Substitutions in an antibody Fv directed at a Helicobacter Mor transcription activator domain-containing protein

Target, the Helicobacter Mor transcription activator domain-containing protein: MRGVLKEICESYKEGMSWEKICKKYGGVNIYVPKVIPSVREQILEEYNGYNKVFLAHKYNLSVRSVEKIVREWNRNSLS

Starting Fv, numbered sequentially along each chain: VH: QVQLVQSGAEVKKPGSSVKVSCKASGYTFSRFAHNWVRQAPGQGLEWMGRVILYFDRLDYAEKFKKRVTITADKSTSTAYMELSSLRSEDTAVYYCARSQGPLNPFDYWGQGTLVTVSS VL: EIVLTQSPDFQSVTPKEKVTITCSANSAVDLIYWYQQKPDQSPKLWVHGNTNLASGVPSRFSGSGSGTDFTLTINSLEAEDAATYYCHHIDLYSATFGGGTKVEIK

In silico complex, binder last:
């Protein structure tokens, strides 16, 4: 999904006409993010309590780094 | 201590709208997701949607997406759920519940708000 | 969309007997959660991550399962365990509950 938006933008920059863009990509629903999330925010969004190792692999971080992100989140979320 | 306090019971006519509030205390409101779940009398739990302030995100169950609006006010630490075009089958107890992020369980629940839709 | 089917809908069980509640998903899921709800009360998180008892939950409760089939077990039913139990699955953009299993003391 992220790749389709980028592909459209790059095609337009390279001079593809609006008509050609509509013929190639028309009728496709795409997600347009407001902001590209930081790796920290992506990890927190996907964290389920049991997937620190999976997230470390996915984002090319140590498990210790993921644990630190989650620990800091838990601490800052308590009043 | 963590607490979610909901607005009081309401009696509504079919076709009207209801807005239920959920005031949070004892935690950093903007760092948690706030879910809405309803339960018709004698029936099971039904997830309606959530607001996730940290990620500036709203998720709605497909069943309710055209009639439900979920909002939050950071300054008052209050989440809201508004259900429009009420029908008799919308008679239920409406709960708010928090979760840390979108994939976390609902660890604290409000006391529930009975909404009765009758002619 | 994940659909959770609980079985049985209702069971009436003699005290001290074993209670088994099942939750079946229409496709594989990594995690489910269990909630206990007593009459006129809000649900309480009871088991998280398939097997982990929430704080204060008696050791007579256990959760098990993986893939599509998950179980909540009460190995020796006590009077205070009479309640409705719900399984719960959470996706990145949605959540769903099972239909519930009501447990009564016979």
């Amino acid at each position: 999904m992220r790749g389709v938006l980028k592909e459209i933008c790059e095609s337009y920059k390279e001079g593809m006409s609006w008509e050609k863009i509509c013929k190639k990509y028309g009728g496709v629903n795409i997600y347009v993010p407001k902001v590209i999330p930081s790796v920290r925010e992506q990890i927190l969004e996907e964290y389920n309590g049991y997937n620190k190792v999976f997230l470390a692999h996915k984002y090319n971080l140590s498990v210790r780094s993921v644990e630190k992100i989650v620990r800091e989140w838990n601490r800052n979320s308590l009043s | 201590q963590v607490q979610l306090v909901q607005s009081g019971a309401e009696v509504k006519k079919p076709g009207s709208s209801v807005k239920v509030s959920c005031k949070a205390s004892g935690y950093t409101f903007s760092r948690f997701a706030h879910n809405w779940v309803r339960q018709a009398p004698g029936q099971g739990l039904e997830w309606m949607g959530r607001v996730i302030l940290y990620f500036d995100r709203l998720d709605y169950a497909e069943k309710f997406k055209k009639r439900v609006t979920i909002t939050a006010d950071k300054s008052t630490s209050t989440a809201y759920m508004e259900l429009s075009s009420l029908r008799s089958e919308d008679t239920a107890v409406y709960y708010c519940a928090r979760s840390q992020g979108p994939l976390n369980p609902f660890d604290y629940w409000g006391q529930g708000t009975l909404v009765t839709v009758s002619s | 969309e994940i659909v959770l089917t609980q079985s049985p809908d209702f069971q009436s069980v003699t005290p001290k007997e074993k209670v088994t509640i099942t939750c079946s998903a229409n496709s594989a899921v990594d995690l489910i959660y269990w909630y206990q709800q007593k009459p006129d009360q809000s649900p309480k998180l009871w088991v998280h991550g398939n097997t982990n008892l929430a704080s204060g939950v008696p050791s007579r409760f256990s959760g098990s399962g993986s893939g599509t089939d998950f179980t909540l077990t009460i190995n020796s039913l006590e009077a205070e365990d009479a309640a409705t139990y719900y399984c719960h699955h959470i996706d990145l953009y949605s959540a769903t509950f099972g239909g519930g299993t009501k447990v009564e003391i016979k």

All structures and binding outcomes below were computed, not measured.

1. The first variant combined heavy-chain F55R and D56L in CDR-H2. The starting design had no reliable modelled pose, so no contacts could be assigned to Phe55 or Asp56. Compared with that design, the variant was predicted to bind more weakly. Its own pose was also uncertain, leaving no structural explanation, and both substitutions were dropped.

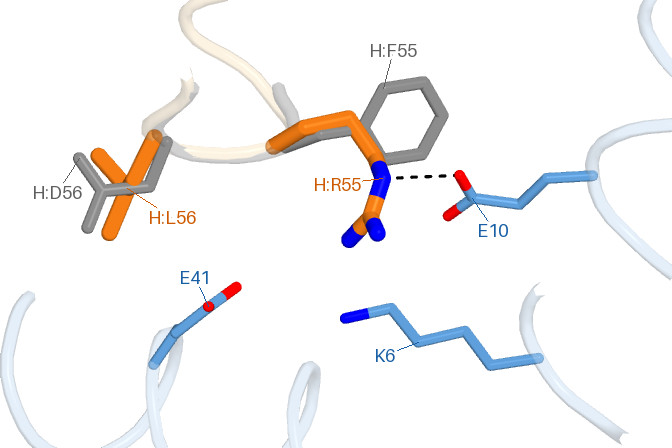
Heavy-chain F55R and D56L with target Lys6, Glu10 and Glu41, showing old side chains in gray, new ones in orange and target residues in blue. Each close-up shows one of several predicted models, with close polar atoms joined by dashes; the text follows the consensus of the predictions, so the two can differ.

2. Heavy-chain F55L was paired with light-chain G49L in CDR-L2, again at positions with no established contacts. The pair made for a poorer predicted binder. One substitution removed an aromatic ring and the other added bulk to a glycine, but without a dependable pose neither could be blamed. The starting design remained the current lead.

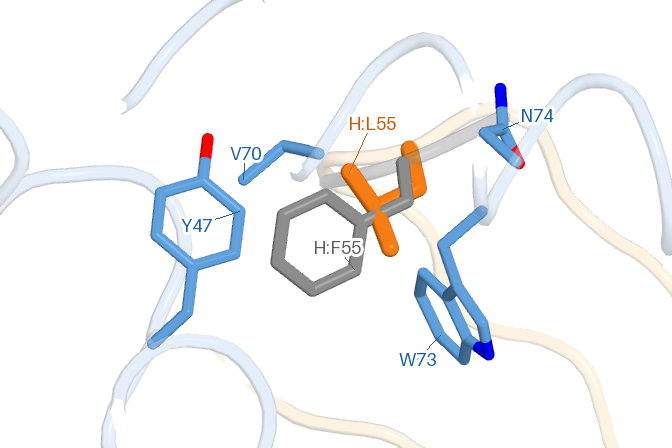
Heavy-chain F55L with target Tyr47, Val70, Trp73 and Asn74.

3. Heavy-chain R31K in CDR-H1 was combined with light-chain L31F in CDR-L1. Neither original residue had a known partner on the target. The complex was predicted to be looser than with the current lead. Although the substitutions preserved positive charge and hydrophobicity, respectively, the pose stayed unresolved and gave no clue to the decline. Neither was kept.

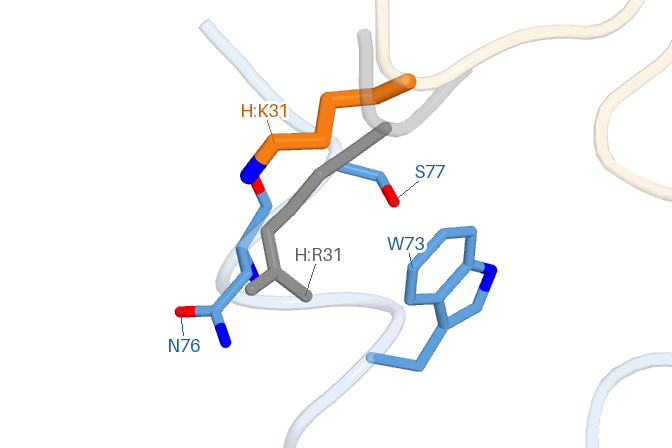
Heavy-chain R31K with target Trp73, Asn76 and Ser77.

4. The next variant carried heavy-chain F32M and light-chain G49H, replacing two residues whose contacts were still undefined. Predicted binding stayed about level. This time a pose emerged: heavy-chain Met32 lay against target Ser77, while light-chain His49 hydrogen-bonded to the backbone of target Asn48 and packed against target Tyr50. These contacts brought no evident advantage, and the starting design was retained.

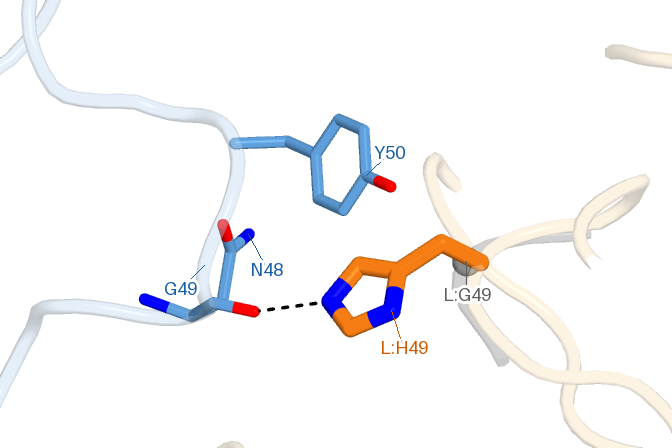
Light-chain G49H with target Asn48, Gly49 and Tyr50.

5. Heavy-chain G101L and N104L placed two leucines in CDR-H3, where the glycine and asparagine had no assignable contacts. The variant was predicted to gain a great deal of affinity. Leu101 packed against the target's helical residues Leu44 and Trp73, and Leu104 against its loop residues Tyr47 and Asn48. Burying nonpolar side chains on these neighboring surfaces probably anchored CDR-H3, although the share due to each leucine was unknown. This variant became the current lead.

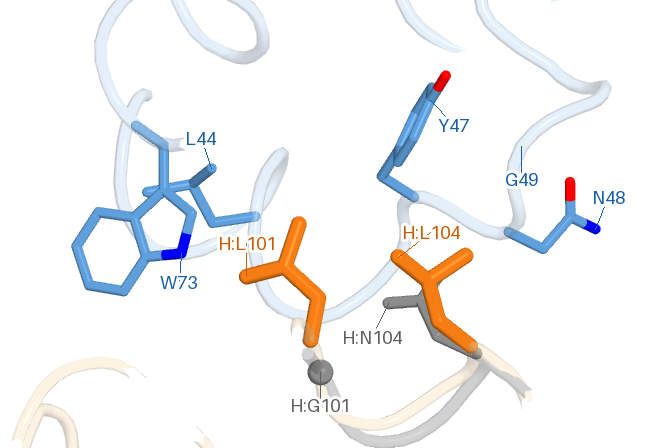
Heavy-chain G101L and N104L with target Leu44, Tyr47, Asn48, Gly49 and Trp73.

6. Heavy-chain R57Y and L101Y introduced two tyrosines. Arg57 in CDR-H2 had formed a salt bridge with target Glu45, and Leu101 had rested on target Leu44 and Trp73. Modelled binding was judged worse than that of the current lead. Tyr57 packed against target Arg2 and Glu45 and hydrogen-bonded to the latter. Tyr101 kept the leucine's partners, reached target Tyr47, and hydrogen-bonded to target Asn74 and the backbone of target Val70. Target Arg2 also gained a salt bridge with heavy-chain Asp59, but sat close to the like charge of heavy-chain Arg50. That repulsion and the lost salt bridge to Glu45 may have outweighed the added contacts. The variant was set aside.

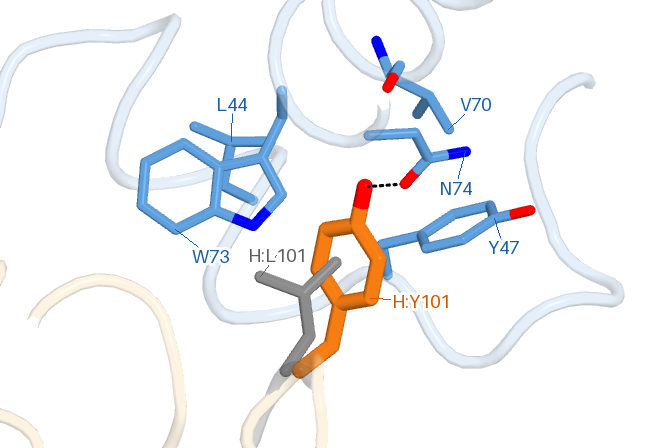
Heavy-chain L101Y with target Leu44, Tyr47, Val70, Trp73 and Asn74.

7. Heavy-chain T28V was combined with light-chain L31N. Thr28 in CDR-H1 had packed against target Ser77 and shared a backbone-to-backbone hydrogen bond with it, while Leu31 had touched target Asn48 and Tyr50. Together the substitutions made for a better predicted binder. Val28 preserved both interactions and extended its packing to target Leu78 and Ser79. Asn31 packed only against Tyr50, which gained hydrogen bonds from the backbones of light-chain His48 and Gly49. Valine may have suited the target's C-terminal tail, or the more polar asparagine may have let the light chain settle against the target loop. Both were carried forward.

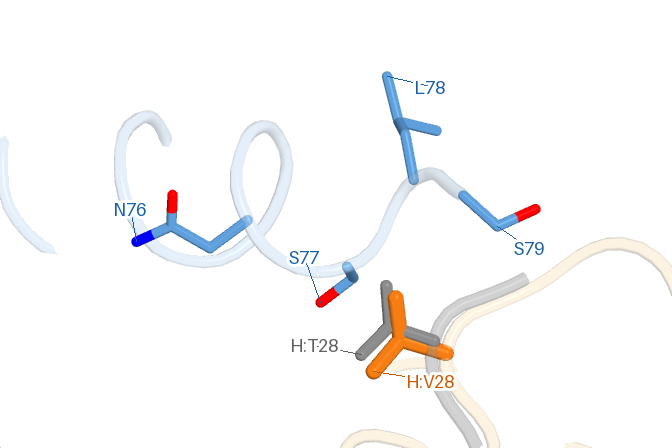
Heavy-chain T28V with target Asn76, Ser77, Leu78 and Ser79.

8. Heavy-chain Q100Y and L103N both altered CDR-H3. Gln100 had hydrogen-bonded through its backbone to target Trp73, and had both packed against and hydrogen-bonded to target Asn74. Leu103 had lain against target Glu46 and Asn48. The resulting complex was predicted to be looser than with the current lead. Tyr100 packed against Trp73 and Asn74 and hydrogen-bonded to Asn74, but the backbone bond to Trp73 disappeared. Asn103 still touched Asn48 and exchanged packing on Glu46 for a bond to its backbone. Light-chain His48 and Asn52 each lost a hydrogen bond to target Tyr50. The new polar contacts apparently did not repay these losses, and the lead was unchanged.

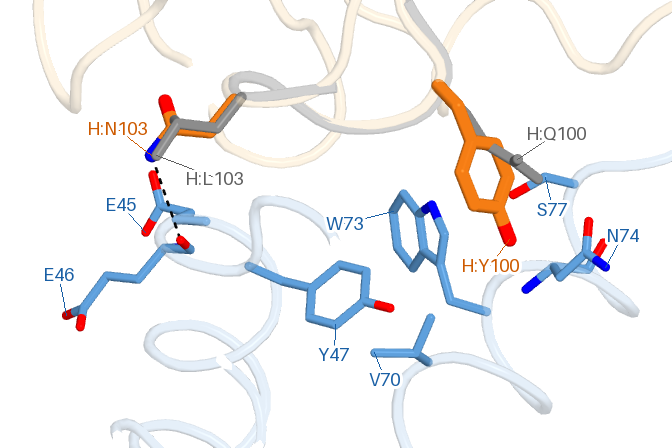
Heavy-chain Q100Y and L103N with target Glu45, Glu46, Tyr47, Val70, Trp73, Asn74 and Ser77.

9. Heavy-chain L104F was paired with light-chain L92V in CDR-L3. Leu104 had packed against target Tyr47 and Asn48, whereas Leu92 had only grazed target Glu45 and Glu46. Predicted binding went down. Phe104 additionally reached target Gly49, and Val92 merely brushed Glu46. Farther away, CDR-H2 gained contacts with the target's N-terminal half, while heavy-chain Tyr27 and Val28 lost their hold on target Ser79 and Ser77, respectively. The larger ring may have shifted the Fv and pulled CDR-H1 off the tail, though the valine could also have contributed. Neither substitution was retained.

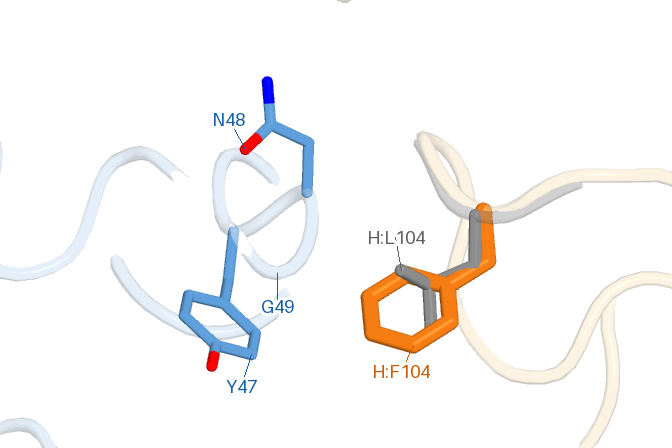
Heavy-chain L104F with target Tyr47, Asn48 and Gly49.

10. This variant combined heavy-chain F32L and L103D. Phe32 had rested against target Ser77, and Leu103 against target Glu46 and Asn48. The variant was predicted to lose much of its affinity, and it no longer had a reliable pose. An aspartate beside the acidic target Glu45 and Glu46 would plausibly be repelled and would be costly to bury. The loss of the ring at position 32 could not be assessed separately, and both substitutions were discarded.

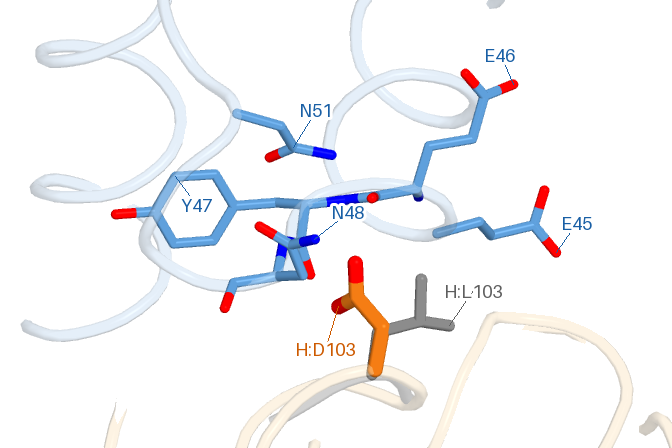
Heavy-chain L103D with target Glu45, Glu46, Tyr47, Asn48 and Asn51.

11. Heavy-chain L58T was combined with heavy-chain Q100L. Leu58 in CDR-H2 had made no persistent target contact, while Gln100 had hydrogen-bonded to target Trp73 and Asn74 and packed against the latter. Against the current lead, modelled binding was judged better. Thr58 likewise stayed clear of the target. Leu100 gave up the bond to Asn74 but kept the backbone bond to Trp73 and packed against both residues. Nonpolar contact with the indole ring may have more than offset this loss and that of hydrogen bonds from heavy-chain Gly26 to target Ser79 and from light-chain His48 to target Tyr50. An indirect effect of Thr58 remained possible. The variant became the current lead.

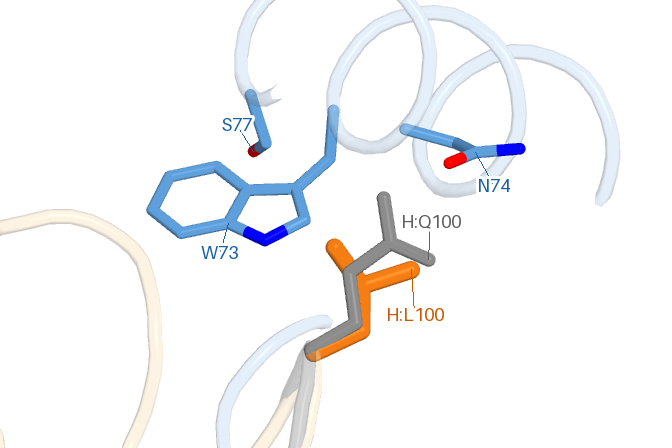
Heavy-chain Q100L with target Trp73, Asn74 and Ser77.

12. Heavy-chain S30D in CDR-H1 was paired with light-chain V29I in CDR-L1. Neither original residue had consistently touched the target. The pair made for an essentially unchanged binder in the prediction. The replacements also stayed out of contact, which probably explained why an added charge and an extra carbon mattered little. The current lead was kept.

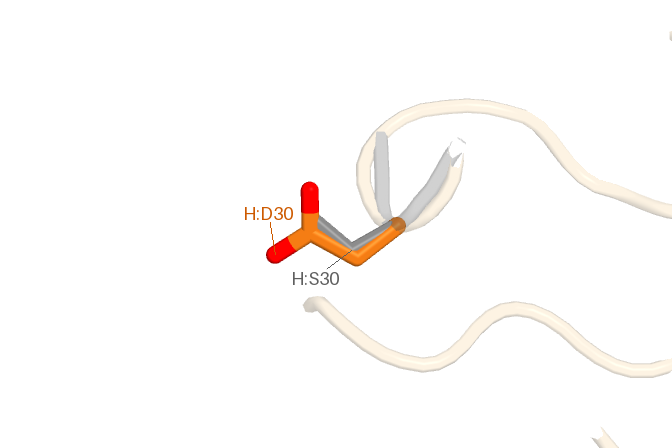
Heavy-chain S30D, with no target residue near enough to be drawn.

13. Heavy-chain L100F was combined with light-chain Y33E. Leu100 had packed against target Trp73 and Asn74, with a backbone bond to Trp73, and Tyr33 in CDR-L1 had hydrogen-bonded to the backbone of target Asn48. The complex was expected to be looser than with the current lead. Phe100 kept the packing but lost the backbone bond, as tyrosine had, suggesting that a ring there displaced the main chain. Glu33 made no lasting contact. Light-chain His48 regained a bond to target Tyr50, evidently too little to compensate, and the variant was dropped.

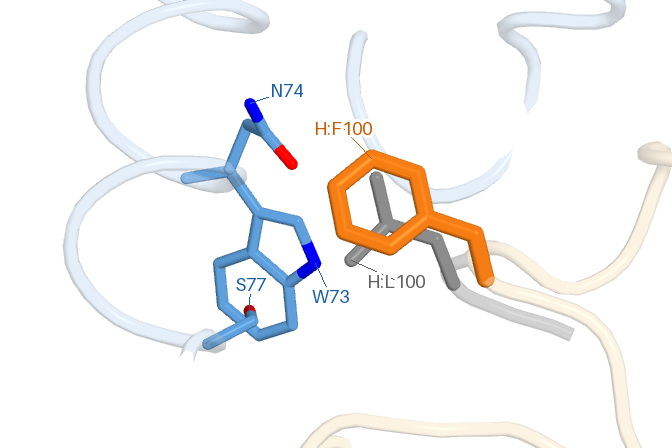
Heavy-chain L100F with target Trp73, Asn74 and Ser77.

14. Heavy-chain L104N and light-chain N31L restored two starting residues. Leu104 had packed against target Tyr47 and Asn48. In the current lead, Asn31 had touched target Tyr50 and hydrogen-bonded to the backbone of Asn48. Predicted binding fell. Asn104 replaced its packing with a bond to the backbone of Tyr47, while Leu31 packed against Asn48 and Tyr50 but could not supply a side-chain hydrogen bond. Despite new contacts from heavy-chain Leu101 to Tyr47 and from light-chain His48 to Tyr50, the result suggested that this loop preferred a nonpolar partner at 104, a polar one at 31, or both. The reversions were not kept.

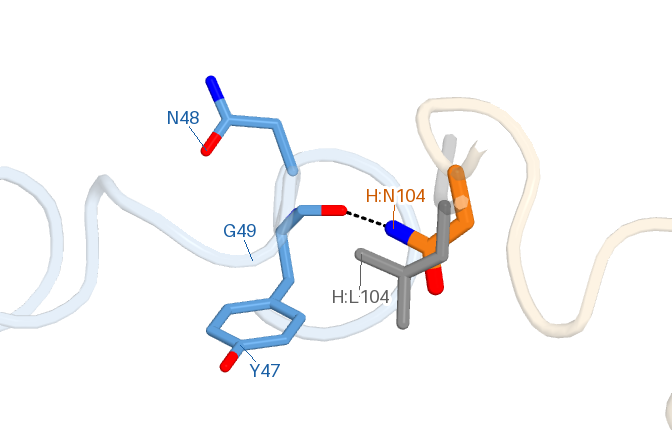
Heavy-chain L104N with target Tyr47, Asn48 and Gly49.

15. Heavy-chain F55Y was paired with heavy-chain L100N. Phe55 had spanned target Glu41, Leu44, Glu45 and Trp73, and Leu100 had packed against target Trp73 and Asn74 while bonding to Trp73 through its backbone. The variant was predicted to lose affinity sharply. Tyr55 retained only Glu45, perhaps because its hydroxyl was hard to accommodate in the partly nonpolar site. Asn100 hydrogen-bonded to Trp73 and Asn74 but lost the packing and the backbone bond. Both substitutions thus uncovered Trp73, a likely cost that scattered new contacts elsewhere did not recover. The current lead stood.

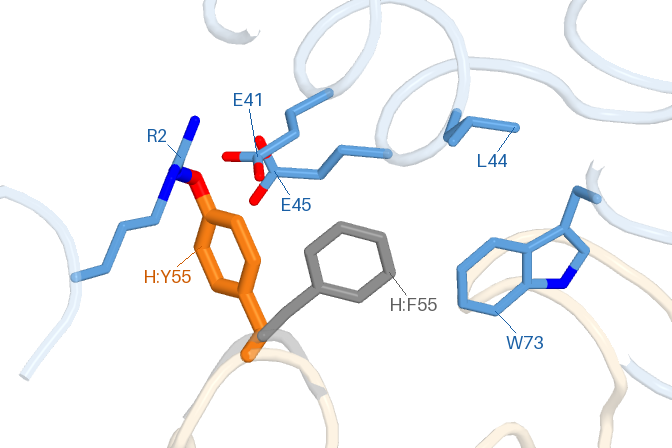
Heavy-chain F55Y with target Arg2, Glu41, Leu44, Glu45 and Trp73.

16. Heavy-chain S99A in CDR-H3 was combined with light-chain N50T in CDR-L2. Ser99 had made no regular target contact, and Asn50 had packed against target Tyr50. Modelled binding was judged about equivalent to that of the current lead. Neither new residue touched the target consistently, and the backbone of heavy-chain Phe55 gained a hydrogen bond to target Arg2. The Asn50 contact was therefore either minor or balanced by this gain. The substitutions were not adopted.

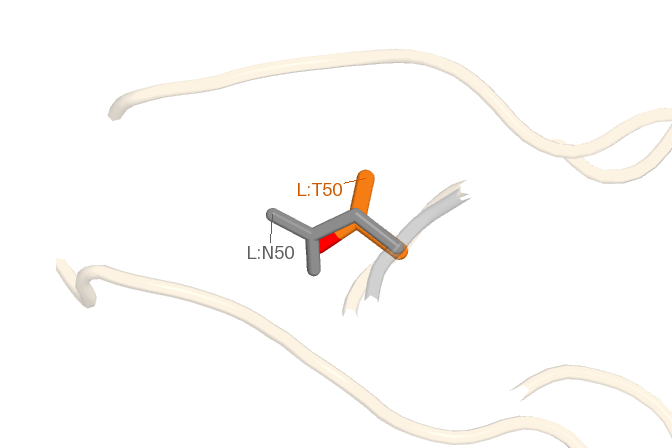
Light-chain N50T, with no target residue close enough to appear.

The best design overall was variant 11, carrying heavy-chain T28V, L58T, Q100L, G101L and N104L and light-chain L31N. It was predicted to bind far better than the starting Fv, with moderate confidence in the modelled interface.

Final Fv: VH: QVQLVQSGAEVKKPGSSVKVSCKASGYVFSRFAHNWVRQAPGQGLEWMGRVILYFDRTDYAEKFKKRVTITADKSTSTAYMELSSLRSEDTAVYYCARSLLPLLPFDYWGQGTLVTVSS VL: EIVLTQSPDFQSVTPKEKVTITCSANSAVDNIYWYQQKPDQSPKLWVHGNTNLASGVPSRFSGSGSGTDFTLTINSLEAEDAATYYCHHIDLYSATFGGGTKVEIK

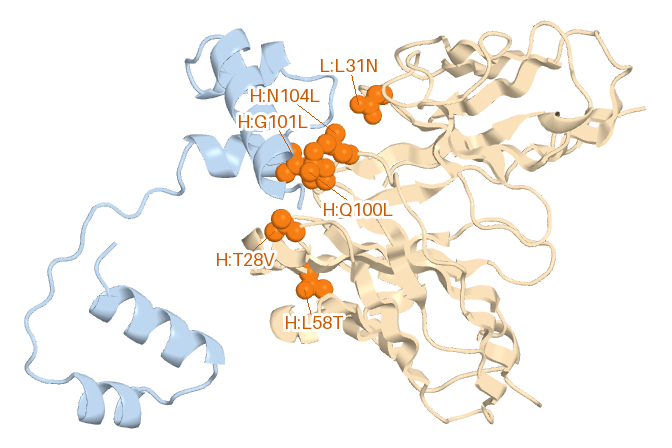
The whole final complex, with the target in pale blue, the binder in pale orange and side chains that differ from the start as orange spheres.

The predictions favored a leucine-rich CDR-H3, although substitutions were always made in pairs and individual preferences remained inferences. Heavy-chain Leu100 and Leu101, together with Phe55, covered the helical surface around target Leu44, Trp73 and Asn74, with heavy-chain Tyr54 and Arg31 also packing on Trp73. Heavy-chain Leu103 and Leu104 covered target Glu46 to Asn48. Around this core, the models favored a positive heavy-chain Arg57 opposite target Glu45, and heavy-chain Val28 and Phe32 against target Ser77. On the light chain, they favored hydrogen-bonding side chains, namely Asp30, Asn31 and Tyr33, facing target Asn48.

The predictions disfavored aromatic rings at heavy-chain positions 100, 101 and 104, asparagine at 100, 103 and 104, and especially aspartate at 103 beside the target's glutamates. Every variant that replaced heavy-chain Phe55 also fared worse. Overall, the computed results favored close-fitting nonpolar side chains at the center of the interface, with the heavy-chain backbone bonds to target Trp73 and Ser77 preserved, over extra hydrogen bonds gained at the expense of that packing.